User: The target is a DUF559 domain-containing protein.

Target sequence: MGEAGIAVVAQFVVPGTARWTRDGKGYRTDFRVVGTRVLVEFDGATKYDEPGALWREKLREDRIRSLGWIVVRLTWSDLFHGRAAAKVRAALAMAS

Starting binder: QRRRPGGSFWELLSPAQRARIRRILRERSPGLSREEIERRLERLSQMPPKRFIAIALRVEAAQPPDGTEDERLFRVLERADEVLAQ

Modelled complex:
Amino acid sequence: MGEAGIAVVAQFVVPGTARWTRDGKGYRTDFRVVGTRVLVEFDGATKYDEPGALWREKLREDRIRSLGWIVVRLTWSDLFHGRAAAKVRAALAMAS
Amino acid sequence: QRRRPGGSFWELLSPAQRARIRRILRERSPGLSREEIERRLERLSQMPPKRFIAIALRVEAAQPPDGTEDERLFRVLERADEVLAQ
């Protein structure tokens, strides 16, 4: 039987990112795996049709990674084919 | 302007994924009436996408890695419905 699950904190604000946000609140991520540097972001079928939206997201991700975080992006395919936990575990192995 | 982009979980799915979910619920819930299956679909159709993702991660990580992909997805759907019914 696997562990009681991957323990996550929802809506985790990455420390040290306040200065990069307009409101000073820092970059909020979908989840952090508790006790680790692994963040989980859902990359659904969200459109980036605003001018500069894709560039801003790439910049945000680069900044988060520059602070030592590992970012795992999950898609609907990952969820519907049961690959989500395996992807997170692979990232956890890399962080160790 | 506080509405979720793209709406509910259901609105973000392709027609093929919606059809798959309906088929899975029908096939793996033989004791449920047609009315109860539709009620489950209605509740699931209103779930925020990130809430579904959190449930999916918890369910997948807590289950043994056996069963078909449909069986594993059914367990996620079942847990999501249980949460919404509370």

Expert: All structures here, and all gains, losses and ties in binding, are computed rather than measured.

User: Is the F9->Y/F52->V/A54->V/L73->Q candidate going to bind worse than the starting sequence?

Expert: Yes, it is predicted to bind worse. Binder F9 and F52 each rest against target W76 and F80. Y9 keeps only W76, and V52 shifts to target L79, while V54 and Q73 retain their partners. Poorer coverage of the two aromatic rings may contribute, though no substitution is isolated.

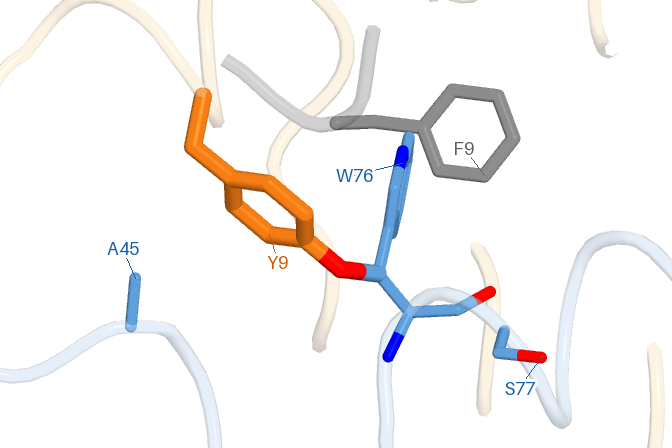
F9->Y near target A45, W76 and S77, with the old side chain overlaid in gray, the new one orange and target residues blue. In every panel, a dashed line is a polar contact in that particular model; a bond that most other predictions lack is treated as absent in the text.

User: How does R20->V/A61->K/E69->K/L73->Q compare with the parent sequence in affinity?

Expert: Its predicted affinity falls far short. In the parent, binder R20, A61 and E69 hydrogen-bond to target F80, R89 and H81 respectively, and L73 leans on F80. The candidate has no reliably modelled placement, so its own contacts cannot explain the loss.

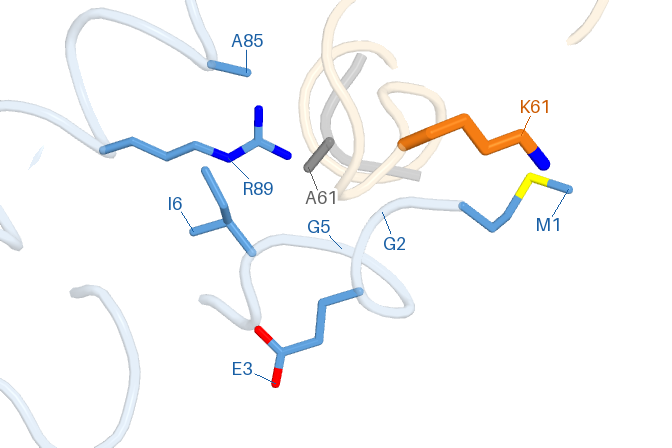
A61->K, laid onto the parent's pose, near target G5, I6 and R89.

User: Does L13->A/F52->T/E69->L/L73->K bind more tightly than the parent?

Expert: No, it is expected to bind much less tightly. Binder L13, F52 and L73 all surround target F80. Making them smaller or polar plausibly dismantles that hydrophobic pocket, and L69 cannot reproduce E69's side-chain hydrogen bonding, but the new arrangement is uncertain.

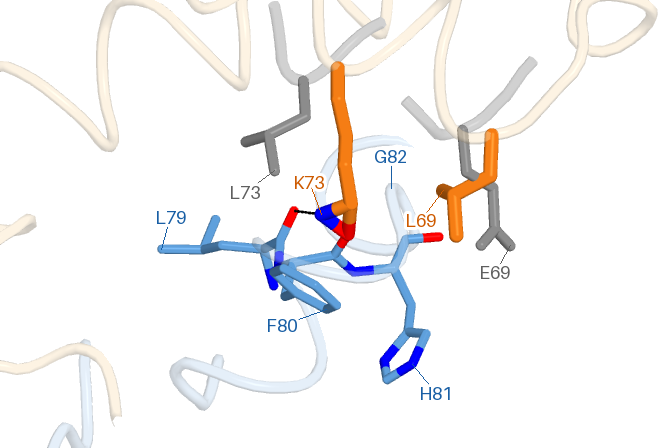
L73->K and E69->L near target F80 and H81.

User: Would L12->R/L13->T/E60->Q/L73->M bind more weakly or more strongly?

Expert: More weakly, the predictions suggest. Binder E60 hydrogen-bonds to the backbone of target A84 and A85, near a helix start, where a carboxylate is typically welcome. Q60 bonds to target L79's backbone instead, and T13 loses target W76. Either could matter; R12 and M73 keep their partners.

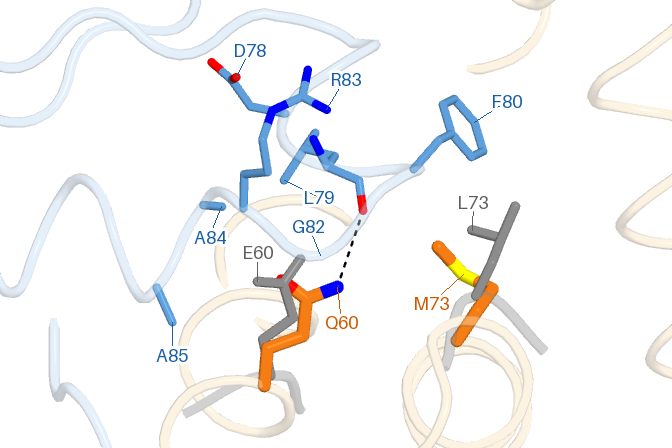
E60->Q and L73->M near target L79, F80, A84 and A85.

User: Is Q17->E/A62->H a stronger binder than the parent?

Expert: No, it is computed to be equivalent. Binder position 17 still lies against target F80, and 62 only grazes the target. Several neighbors lose F80 while other contacts form, possibly balancing out. The starting sequence remains the parent.

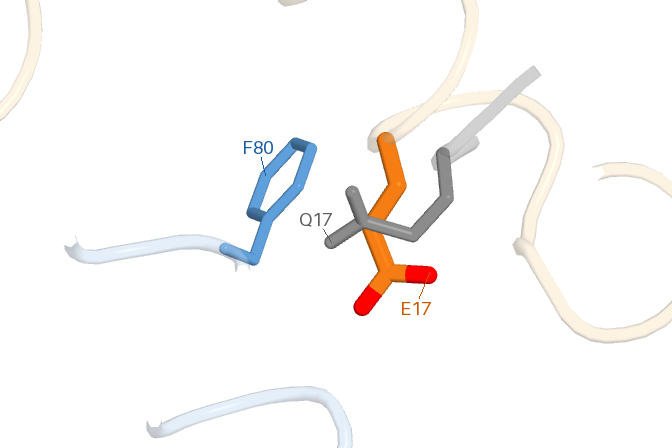
Q17->E beside target F80.

User: Is Q1->S/L12->Q going to bind worse?

Expert: No, it is predicted to bind better and becomes the parent sequence. Binder Q12 preserves leucine's contact with target W76, adds a hydrogen bond to it and reaches target A45. S1 merely brushes target R56, so Q12 seems the likelier contributor, although the two change together.

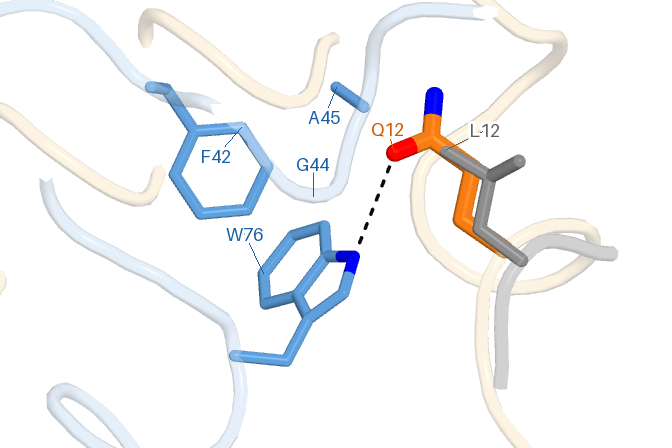
L12->Q near target A45 and W76.

User: I would like to know how L57->Y/A61->K compares with this new parent.

Expert: It falls far short in modelled affinity. Binder A61 fits against target G5 and I6, with its backbone bonded to target R89. K61 loses that fit and bond, while Y57 spreads from target A84 onto A85. This region may lack room for larger side chains.

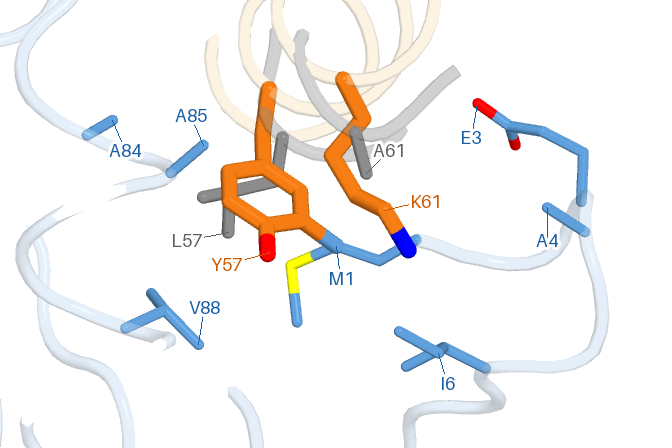
L57->Y and A61->K near target I6, A84 and A85.

User: Does E69->P/L73->F bind more tightly?

Expert: No, about as tightly, by prediction. Binder P69 gives up the hydrogen bond to target H81, while F73 keeps target F80 and adds L79. Either the bond is dispensable or the added hydrophobic contact may compensate.

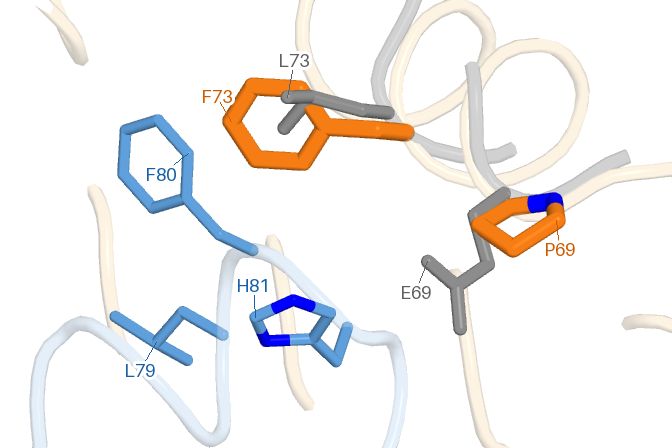
L73->F and E69->P near target L79, F80 and H81.

User: Would R4->Y/R58->K be weaker or stronger than the parent?

Expert: Probably neither; predicted binding is roughly equal. Binder position 4 trades salt bridges with target D49 and E50 for contact with F42 and G44 and a backbone hydrogen bond to T46, apparently an even exchange. Binder position 58 has little contact to lose.

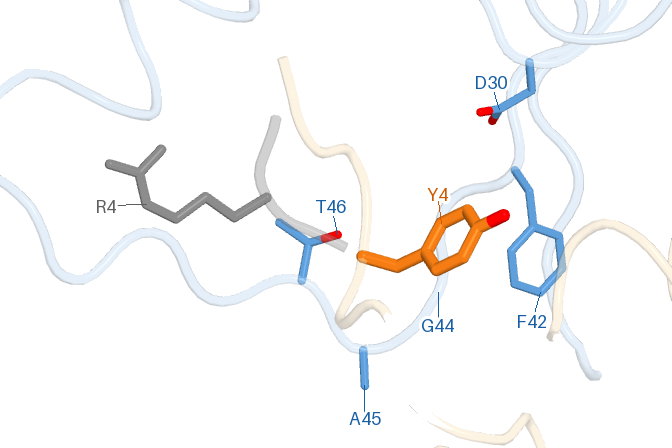
R4->Y, with the old binder overlaid, near target F42, G44 and T46.

User: Is F9->I/Q12->M a stronger binder?

Expert: No, it is modelled as equivalent. Binder I9 still reaches target W76 and F80, suggesting a ring is unnecessary there. M12 keeps target A45 and W76 without the hydrogen bond, so that bond may not be essential either.

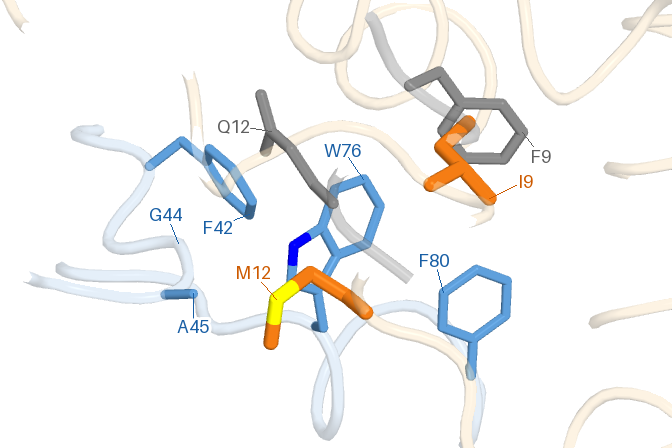
Q12->M and F9->I near target A45, W76 and F80.

User: Is R3->L/A54->F going to bind worse?

Expert: No, it is expected to bind about equally. Binder position 3 leaves target T46 and Y48 for E57, shedding a positive charge near target R60. F54 keeps target F31 and adds V8, but binder K50 loses F31. Neither substitution is kept from this candidate.

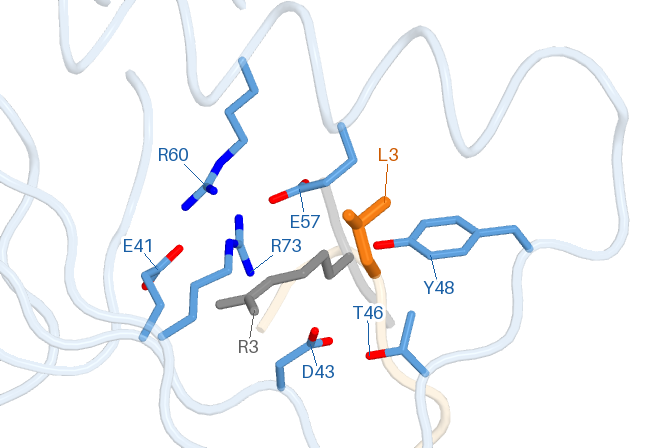
R3->L near target T46, Y48, E57 and R60.

User: How does R3->L/K50->Q compare with the parent?

Expert: It outperforms the parent in predicted affinity and replaces it. Binder Q50 gives up lysine's salt bridge with target D30 and rests on A10 and F31, while L3 settles against target D30 and F42. Since R3->L brings no gain alongside A54->F, the benefit may come from Q50 or from the pairing.

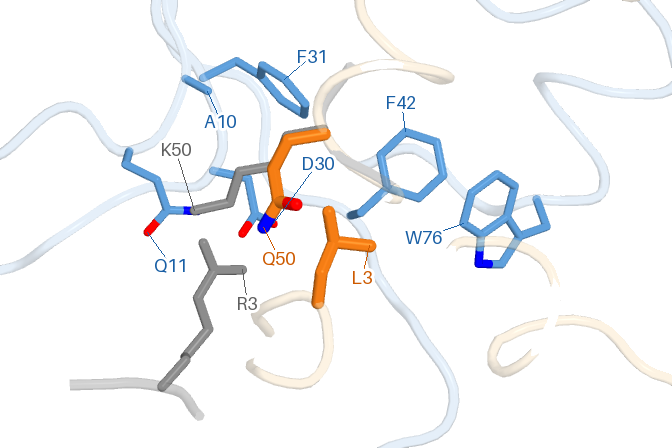
R3->L and K50->Q, with the old binder overlaid, near target A10, D30, F31 and F42.

User: Does R4->N/R28->Y bind more tightly than that parent?

Expert: No, just as tightly in the predictions. Neither binder position holds a lasting target contact before or after, which probably explains the tie.

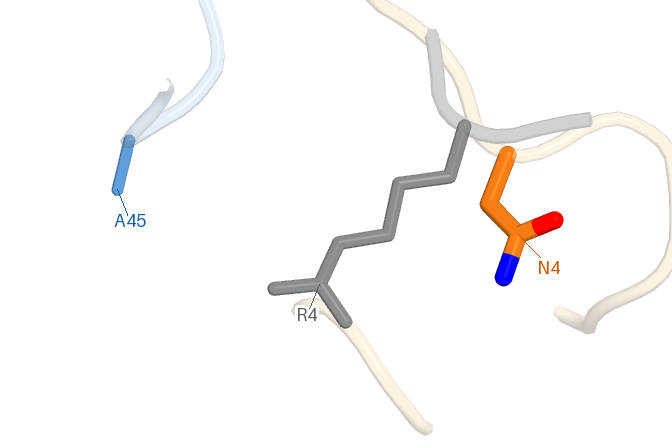
R4->N near target A45.

User: Would R2->M/L57->E bind more weakly or more strongly?

Expert: Much more weakly, by prediction, with no dependable bound arrangement. In the parent, binder R2 only skims the target, whereas L57 sits against target A84. Burying a charge at that nonpolar spot is a plausible cause, though not an isolated one.

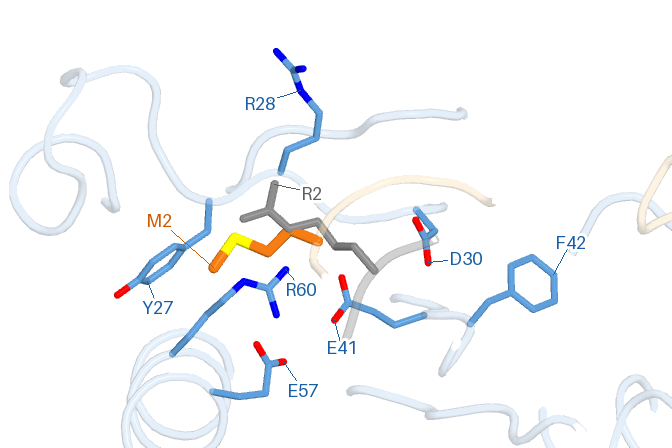
R2->M near target D30, E41 and F42.

User: Is I21->F/L73->V a stronger binder?

Expert: No, it is computed to be far weaker. Both binder positions still touch target F80, and V73 adds H81. Binder Q50 loses target A10 and F52 loses F80, but these shifts do not readily explain so large a drop.

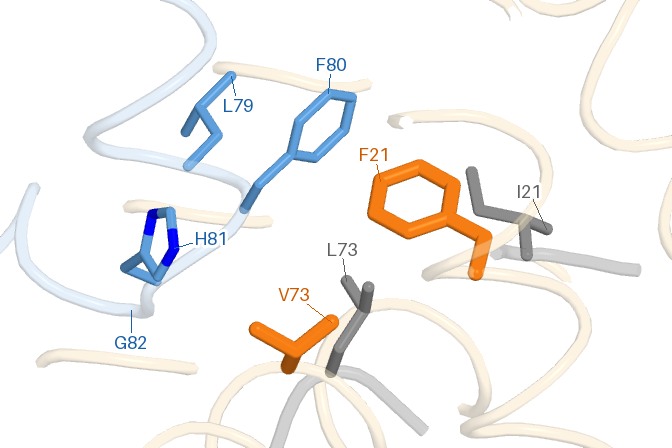
L73->V and I21->F near target F80 and H81.

User: Is R20->Q/P48->S/A61->G/V76->I going to bind worse?

Expert: No, it is predicted to bind better and is carried forward. Binder G61 keeps the backbone bond to target R89, while L57 leaves target A84 for V8 and a backbone hydrogen bond with I6. Removing alanine's methyl group may permit this approach, but four substitutions arrive together. Binder Q20 loses the bond to target F80's backbone, and S48 and I76 make no lasting contact.

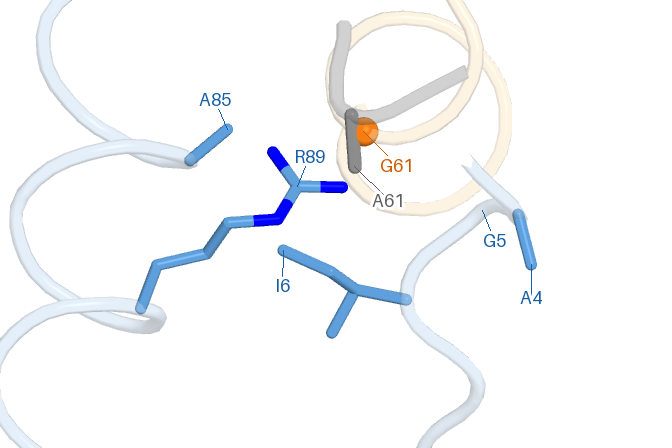
A61->G near target G5, I6 and R89.

User: Which design is best overall?

Expert: That last candidate, predicted to bind far better than the start, carries Q1->S/R3->L/L12->Q/R20->Q/P48->S/K50->Q/A61->G/V76->I.

Final sequence: SRLRPGGSFWEQLSPAQRAQIRRILRERSPGLSREEIERRLERLSQMSPQRFIAIALRVEGAQPPDGTEDERLFRILERADEVLAQ

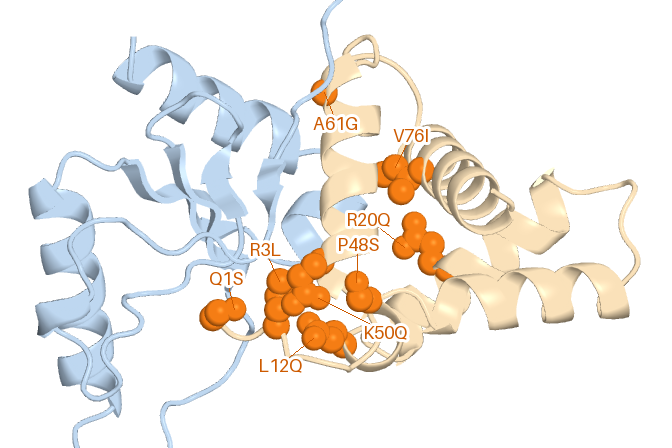
The final complex, with the target pale blue, the binder pale orange and side chains that differ from the start as orange spheres.

User: What does this target want from a binder?

Expert: The predictions favor hydrophobic side chains at binder positions 9, 13, 21, 49, 52 and 73 around target W76 and F80, with Q12 bonding to W76. On the target's strands, they favor uncharged residues: binder L3, Q50 and I53 together cover A10, F31 and F42. Near target I6, A84 and R89, they favor leucine at binder 57, glutamate at 60 and a tiny residue at 61, allowing hydrogen bonds that involve the backbone.

Because substitutions always come in groups, the warnings are inferences: avoid lysine at binder 61, tyrosine or glutamate at 57, small or polar residues at 13, 52 and 73, and the I21->F/L73->V combination.